The target was the bacterial CRISPR-associated endoribonuclease Cas2.

Target sequence: MRMLVFFDLPVVSKADRRAYTVFRRFLLNDGYDMIQFSVYGRILNGTDAAQKHMQRLLANLPSEGSVRVLTVTEKQFASMKLLVGLPLFQEKKVNAAQIALF

Starting binder: SDALSLGRDFIRLLRQYAKTGPNPRDYRQAADYLQRVANAAPSDLKAAKEIAEEARELLKRMAKENPAARPIVKAVEFPILVILDEADDADDQ

Computed backbone of the complex, before any changes:
Amino acid sequence: MRMLVFFDLPVVSKADRRAYTVFRRFLLNDGYDMIQFSVYGRILNGTDAAQKHMQRLLANLPSEGSVRVLTVTEKQFASMKLLVGLPLFQEKKVNAAQIALF
Amino acid sequence: SDALSLGRDFIRLLRQYAKTGPNPRDYRQAADYLQRVANAAPSDLKAAKEIAEEARELLKRMAKENPAARPIVKAVEFPILVILDEADDADDQ
């Protein structure tokens, strides 16, 4: 299973940027990886992982904006297609170096 | 370092934008790359700051030379400001 987090936070003031950074740092420290701008995902391992990471997420929510969560199977996640844009470094190590830099 | 490598990729992408003109899709990709530099910033804050400052100067020149690029410069400015804020806070500690 993989837990996907989608968020849209205000980014106008310095206080807004700090709140954004705090939430983003929480996600990274809790084992999420950036899929694309404002979309983060982590693998759920073990019987209680979904409940554990949901509880941690709920304890670290920003005060403004929106946060959405979707849990998908690893098969569903592996079938995700990049229809437009450049491959991520961790997705296509060799091809990303050749394609993304032209 | 990884932050420096990502930063060089981002600078090349910005130079391509300057040559080809504004394309909203290309600037969203640039924002993705710069956000990844911001995510890597704690491991090498000095390199991340240098990359952000270089990107900021390049974007200023693009907006001066091509007014059509101004909305796009604003769209990619957010991750730059995040990096610079983080560097500022670390200096204050």
């Amino acid at each position: 299973m993989r837990m996907l987090v989608f968020f849209d936070l205000p980014v106008v003031s310095k206080a807004d940027r700090r709140a954004y950074t705090v939430f983003r740092r929480f996600l990274l420290n809790d084992g999420y990886d950036m899929i694309q701008f404002s979309v983060y995902g982590r693998i759920l391992n073990g019987t209680d992982a979904a409940q554990k990471h949901m509880q941690r997420l709920l304890a670290n929510l920003p005060s403004e904006g929106s946060v959405r969560v979707l849990t998908v199977t690893e098969k569903q996640f592996a079938s995700m297609k990049l229809l437009v844009g450049l491959p991520l470094f961790q997705e296509k190590k060799v091809n990303a170096a050749q394609i993304a830099l032209f | 370092s990884d932050a420096l490598s990502l930063g060089r990729d981002f600078i090349r992408l910005l130079r391509q934008y300057a040559k080809t003109g504004p394309n909203p899709r290309d600037y969203r990709q640039a924002a993705d790359y710069l956000q990844r530099v911001a995510n890597a910033a704690p491991s090498d804050l000095k390199a991340a700051k240098e990359i952000a400052e270089e990107a900021r100067e390049l974007l200023k020149r693009m907006a001066k030379e091509n007014p059509a690029a101004r909305p796009i410069v604003k769209a990619v400015e957010f991750p730059i400001l995040v990096i610079l804020d983080e560097a500022d806070d670390a200096d204050d500690q």

Every structure and every change in binding described here was predicted by computer, and none was measured at the bench.

The first trial, F78M+D89W, lowered predicted affinity. In the starting binder, Phe78 on helix 4 lay against the target's Val11, Arg17 and Tyr20, while Asp89 formed a salt bridge with target Arg18. The variant could not be placed reliably on Cas2, and losing either the aromatic ring or the negative charge may have been responsible.

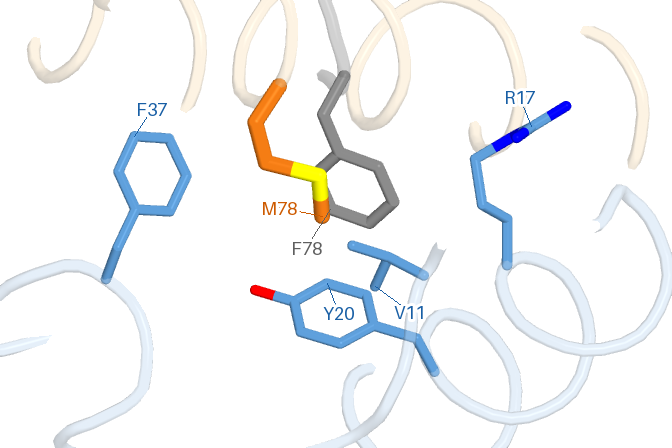
F78M, with the old side chain in gray, the new one in orange, and target Val11, Arg17, Tyr20 and Phe37 in blue. These views use one predicted model apiece and draw its polar contacts as dashes; the text follows the consensus of the predictions, so the two can differ.

With N39E+D85Y, predicted affinity fell. Binder Asn39, on helix 2, had hydrogen-bonded to the target's Arg24 and Tyr40, and Asp85, on helix 4, had paired with target Arg17. The new binding mode was uncertain, but glutamate may have been too long for the first site, and tyrosine had no charge to offer the second.

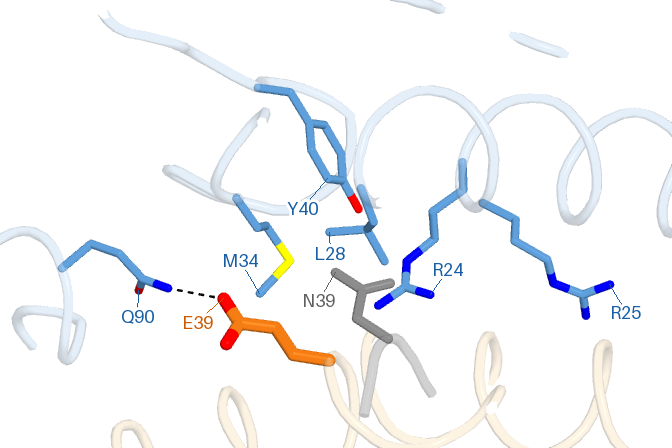
N39E among target Arg24, Arg25, Leu28 and Tyr40.

Next came R25F+F78Y+E86K+D88Y, and predicted affinity dropped. The binder's Arg25 had rested on target Val84, its Glu86 had formed a salt bridge with the target's own Arg25, and its Asp88 had no stable partner. No trustworthy arrangement emerged. Lysine facing arginine was one plausible problem, and the hydroxyl added to the ring at binder position 78 was another.

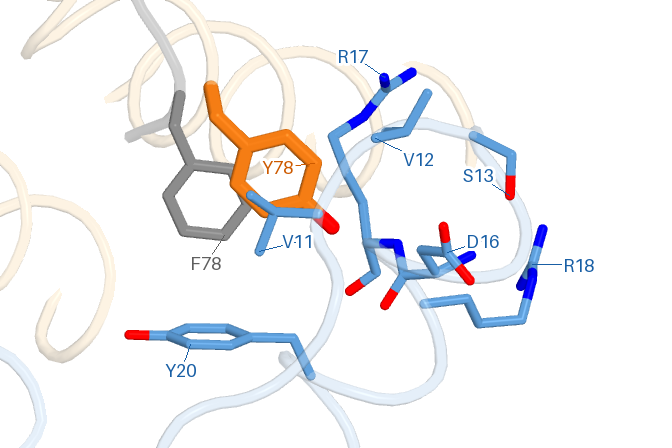
F78Y overlaid on the earlier pose, near target Val11, Arg17 and Tyr20.

Q16D+D32R+Q35R+N39D reduced predicted affinity. Binder Gln16 had only grazed Cas2, but the other substitutions altered a row of hydrogen-bonding residues on helix 2: Asp32 had reached the backbone of target Phe37, Gln35 target Tyr20, and Asn39 target Arg24 and Tyr40. Long, positive arginines may have disrupted that row, although the modelled complex was too uncertain to show how.

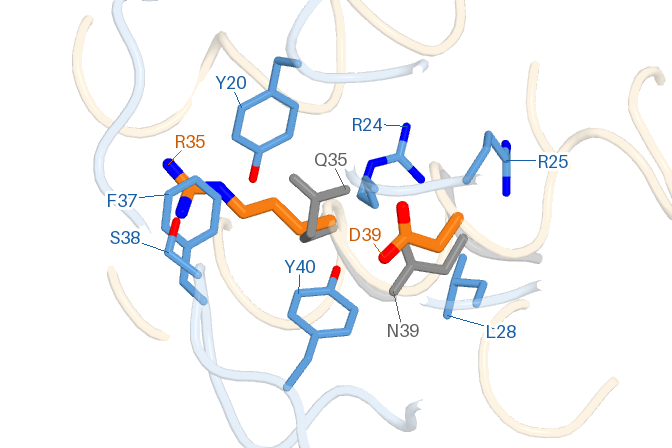
N39D and Q35R overlaid on the earlier pose, with target Tyr20, Arg24, Phe37 and Tyr40.

L34F+R36E+N39D+A75G left predicted affinity about level. Binder Arg36 had hydrogen-bonded to the backbone of the target strand at Met34 and Ile35, whereas Glu36 bonded to target Gln90. The new Asp39 formed a salt bridge with target Arg24 and stayed against Leu28. Binder positions 34 and 75 made no lasting contact before or after. The new interactions may have offset those lost, and the starting binder remained the best design so far.

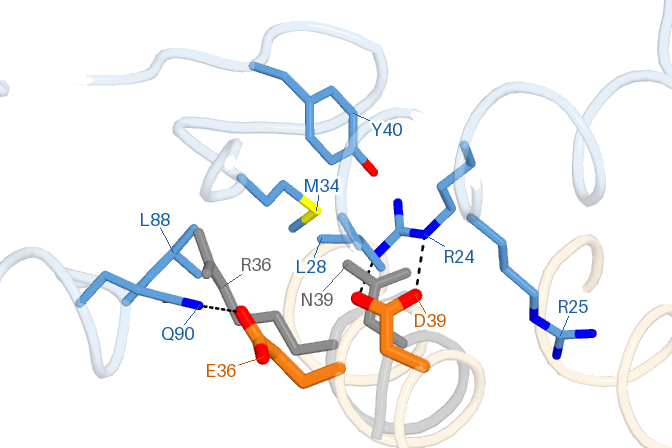
R36E and N39D with target Arg24, Leu28, Met34 and Gln90.

The trial of F78V+D85N brought a fall in predicted affinity. Valine offered much less surface than phenylalanine to the target's Val11, Arg17 and Tyr20, and asparagine kept aspartate's size without the charge that had paired with target Arg17. Either loss could have mattered, and the variant gave no dependable pose to inspect.

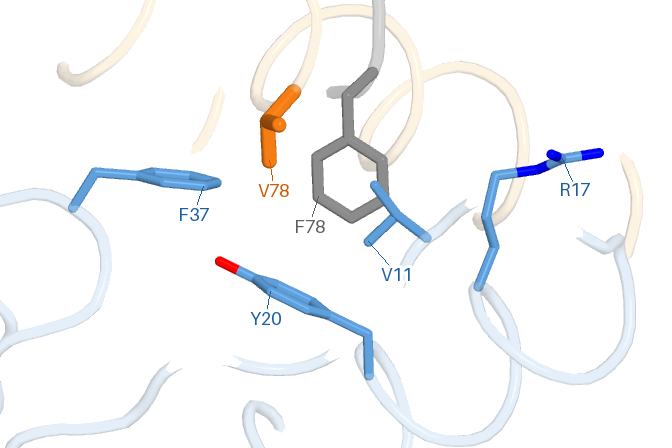
F78V beside target Val11, Arg17, Tyr20 and Phe37.

After R36K+L81E, predicted affinity was lower. Lysine preserved the charge of binder Arg36 but lacked its branched guanidinium group, which is well suited to bonding with backbone carbonyls. On helix 4, glutamate replaced a leucine that had leaned on target Arg17. An acid near arginine might look attractive, but nonpolar contact along the arginine's stem may have been worth more. The new contacts could not be established.

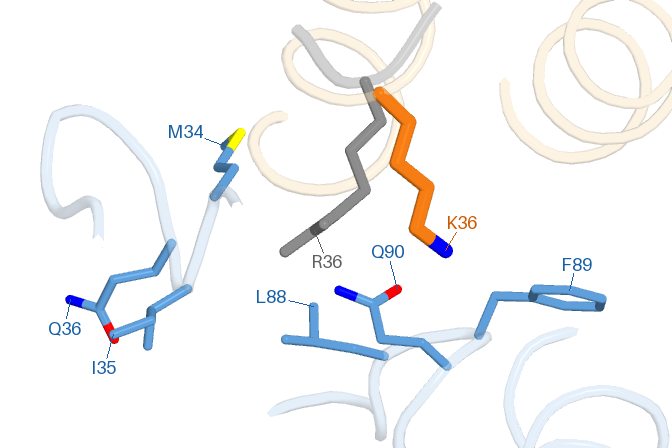
R36K overlaid on the earlier pose, near target Met34, Ile35 and Leu88.

D32R+Q35S+A38V+N39D sent predicted affinity down. All four substitutions lay on helix 2, and the variant's placement was unreliable. Serine was probably too short to reach target Tyr20 as Gln35 had, arginine replaced the aspartate bonded to the backbone of target Phe37, and valine added bulk where the binder's backbone met target Arg25.

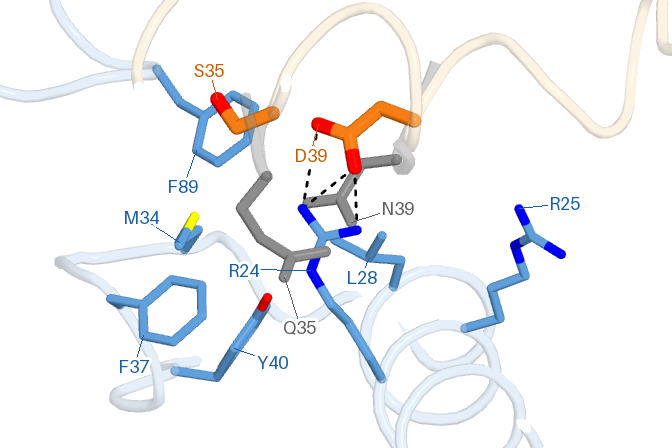
N39D and Q35S with target Arg24, Arg25, Met34 and Phe37.

With D2E+Q35E, predicted affinity rose, and this became the best design so far. Binder Glu35 kept glutamine's hydrogen bond to target Tyr20 and its contacts with Met34 and Phe37, while adding a bond to target Tyr40 and packing against Tyr20 and Arg24. Glu2, on helix 1, merely brushed target Gln90, and binder Tyr33 eased away from target Leu86. An acid of glutamine's length beside target Arg24 seemed the likelier explanation, though neither substitution was tested alone.

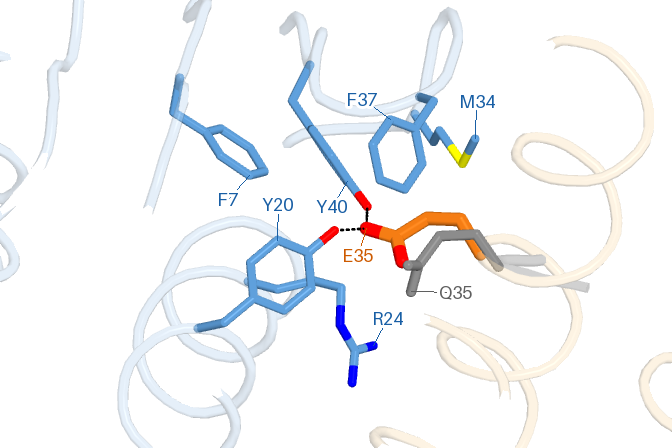
Q35E among target Tyr20, Arg24, Met34, Phe37 and Tyr40.

On that background, Y17K+A31L+K46P+V82T raised predicted affinity, and all four were carried forward. Binder Leu31 presented a larger nonpolar side chain to target Phe37. Val82 had touched the target's Arg17 and Tyr20, whereas Thr82 stayed on Arg17 and hydrogen-bonded to target Arg24. Binder positions 17 and 46 had no steady partners on Cas2. Nearby, the hydrogen bonds from binder Glu35 to target Tyr40 and from binder Asn39 to target Arg24 disappeared, while binder Glu86 settled against target Thr21. Leucine's bulk and threonine's hydroxyl were both plausible contributors.

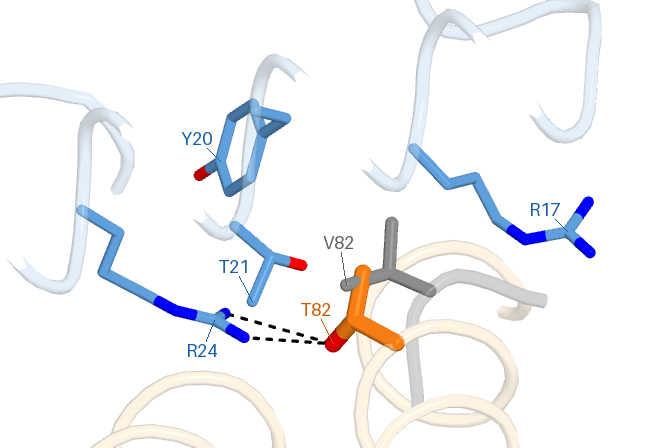
V82T with target Arg17, Tyr20, Thr21 and Arg24.

E2D+E35R+R36E+D85E made predicted affinity fall sharply. In the best design so far, binder Glu35 had a salt bridge with target Arg24, so an arginine there would have faced a like charge. The variant also removed the strand-binding Arg36, lengthened the acid paired with target Arg17, and shortened the peripheral Glu2. No credible pose remained. Since R36E had been tolerated in an earlier combination, the reversal at position 35 was a reasonable suspect.

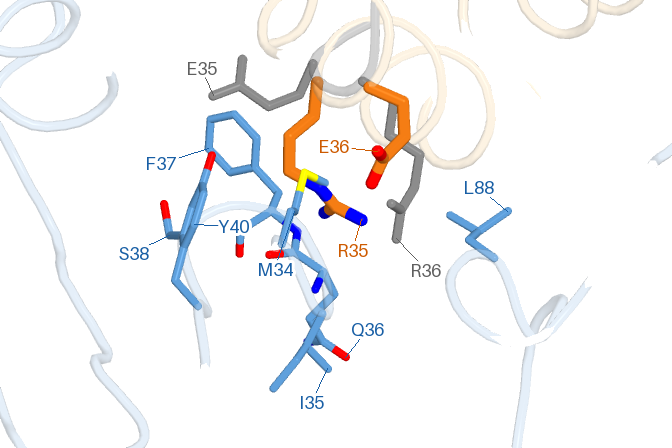
E35R and R36E overlaid on the earlier pose, with target Met34, Ile35, Phe37 and Tyr40.

Q29E+Y33R produced a rise in predicted affinity, and both substitutions were kept. On helix 2, Gln29 had rested against target Leu86, which Glu29 only skimmed. Tyr33 had lightly touched the target's Leu86 and Val94, while Arg33 found no regular partner. Target Phe89 gained contact with binder Glu2 and lost it with binder Arg36. These small shifts did not explain the improvement.

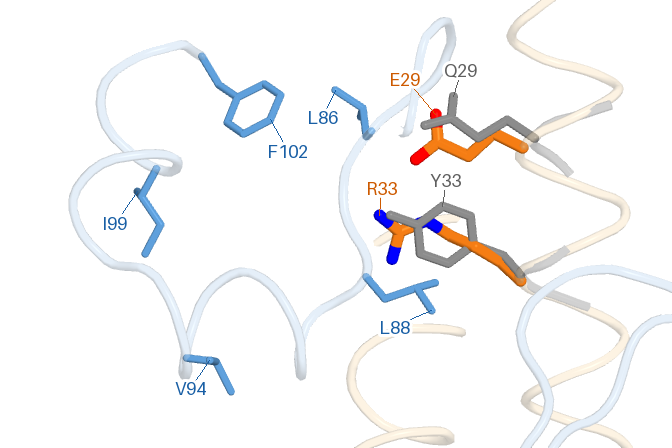
Y33R and Q29E near target Leu86, Leu88 and Val94.

When L31F+F78H was tried, predicted affinity fell steeply. Binder Phe31 still met target Phe37, and His78 still met the target's Val11 and Tyr20, though it exchanged Arg17 for Phe37. Further along helix 4, Thr82 lost its hydrogen bond and Glu86 its salt bridge, both to target Arg24. A bulkier residue at 31 or a smaller, more polar ring at 78 may have disturbed the seating of that helix.

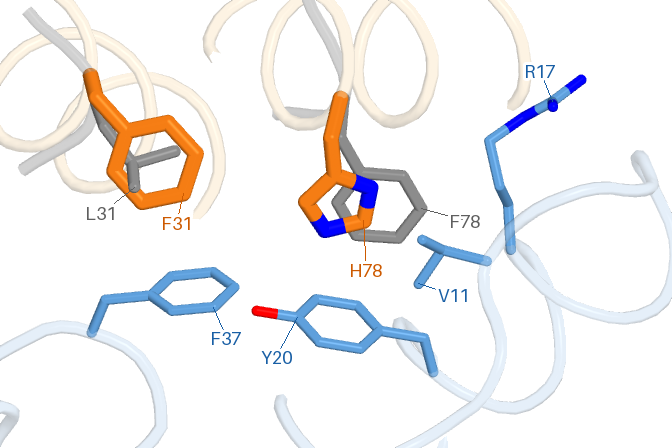
F78H and L31F with target Val11, Arg17, Tyr20 and Phe37.

L31R+E35L caused a large drop in predicted affinity. Binder Arg31 remained against target Phe37, and Leu35 retained packing with the target's Arg24, Met34 and Phe37. Leucine, however, could form neither glutamate's hydrogen bond to Tyr20 nor its salt bridge with Arg24, and binder Thr82 also let go of that arginine. This suggested that filling the space at 35 was not enough, although the charge introduced at 31 may have shared the blame.

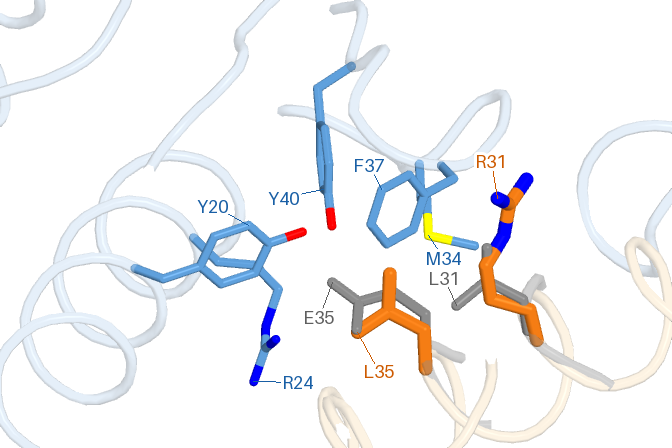
E35L and L31R with target Tyr20, Arg24, Met34 and Phe37.

With R25I+L31Y, predicted affinity ended far lower. Binder position 25 gave up only a faint contact with target Val84. Tyr31 reached beyond target Phe37 to Met34 and hydrogen-bonded to Tyr20, but the binder shifted: its Glu35 left target Phe37, and its Arg36 lost the backbone bond to target Ile35. Tyrosine's added contacts may have come at the expense of its neighbours' fit.

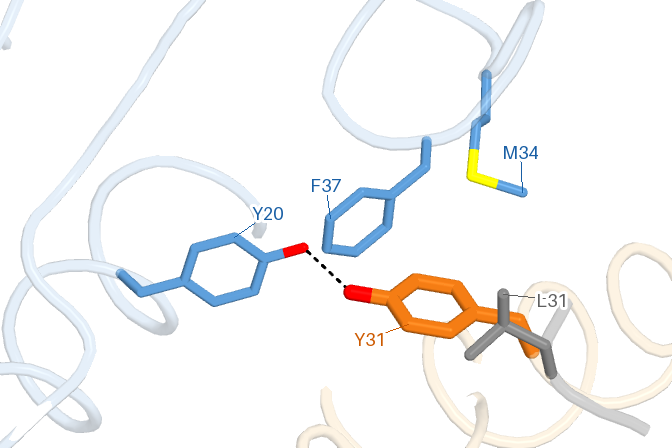
L31Y, with the old binder overlaid on the new pose, beside target Tyr20, Met34 and Phe37.

R28A+N39Y lowered predicted affinity. Binder Arg28 had only glanced off target Gln36, and alanine made no lasting contact. Tyr39 lay against the target's Arg24, Leu28, Met34 and Tyr40 and bonded to the backbone of Leu28 and Tyr32, replacing asparagine's bonds to target Arg25 and Tyr40. The contacts alone did not account for the decline, though the site may have preferred a compact side chain.

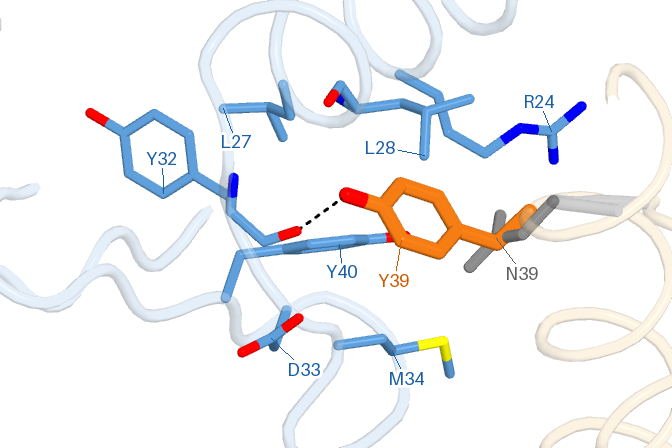
N39Y among target Arg24, Leu28, Tyr32, Met34 and Tyr40.

For L31A+R36E, the fall in predicted affinity was large. Binder Ala31 scarcely reached target Phe37. Glu36 abandoned the target strand at Met34 and Ile35 for the loop at Leu88 and Phe89, and binder Arg33 bonded to the backbone of target Pro87. Those loop contacts apparently did not make up for the smaller side chain at 31 and the lost strand bonds together.

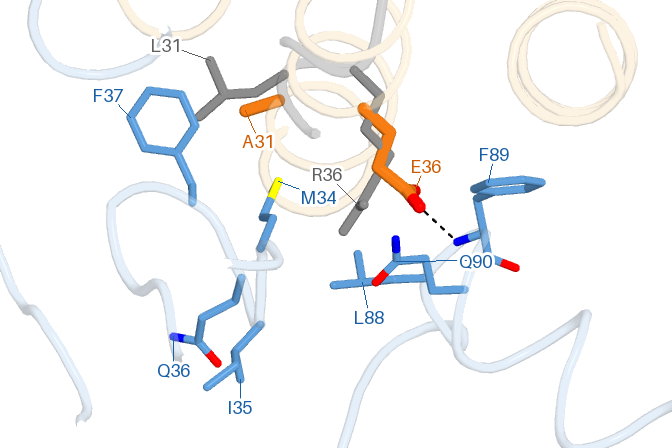
R36E and L31A with target Met34, Ile35, Phe37, Leu88 and Phe89.

The best design overall therefore carried D2E+Y17K+Q29E+A31L+Y33R+Q35E+K46P+V82T, and its predicted affinity stood far above that of the start, with a confidently modelled interface.

Final binder: SEALSLGRDFIRLLRQKAKTGPNPRDYREALDRLERVANAAPSDLPAAKEIAEEARELLKRMAKENPAARPIVKAVEFPILTILDEADDADDQ

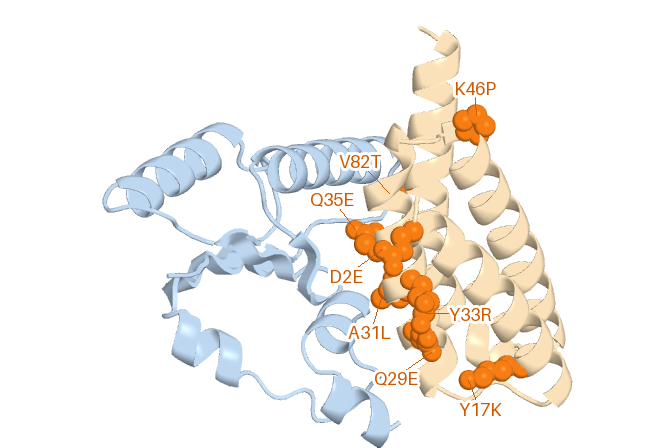
The whole final complex, with Cas2 in pale blue, the binder in pale orange, and the side chains that differ from the start as orange spheres.

What did Cas2 want from a binder? Substitutions always came in groups, so the preferences at single positions remained inferences, but the predictions favored an interface carried by helices 2 and 4. On helix 2, they favored a medium-sized nonpolar residue, Leu31, against target Phe37, and an acid with enough reach, Glu35, to engage target Tyr20 and Arg24. Around these, binder Asp32 and Arg36 hydrogen-bonded to the target's backbone, and a compact, polar Asn39 fitted by target Leu28 and Tyr40. On helix 4, they favored the nonpolar ring of Phe78 against target Val11, Arg17 and Tyr20, Leu81 along target Arg17, and the hydroxyl of Thr82 at target Arg24. The binder's acids Asp85 and Glu86 complemented the target's Arg17, Arg24 and Arg25.

The predictions disfavored combinations that put an aromatic residue or arginine at binder position 31 or returned it to alanine, placed arginine, serine or leucine at 35, enlarged 39, or replaced Asp32, Phe78, Leu81 or the salt-bridging acids of helix 4. Replacing Arg36 was tolerated in only one combination. Overall, they favored acids facing the target's arginine-rich helix and nonpolar side chains of the appropriate size, over bulky residues that simply touched more of Cas2.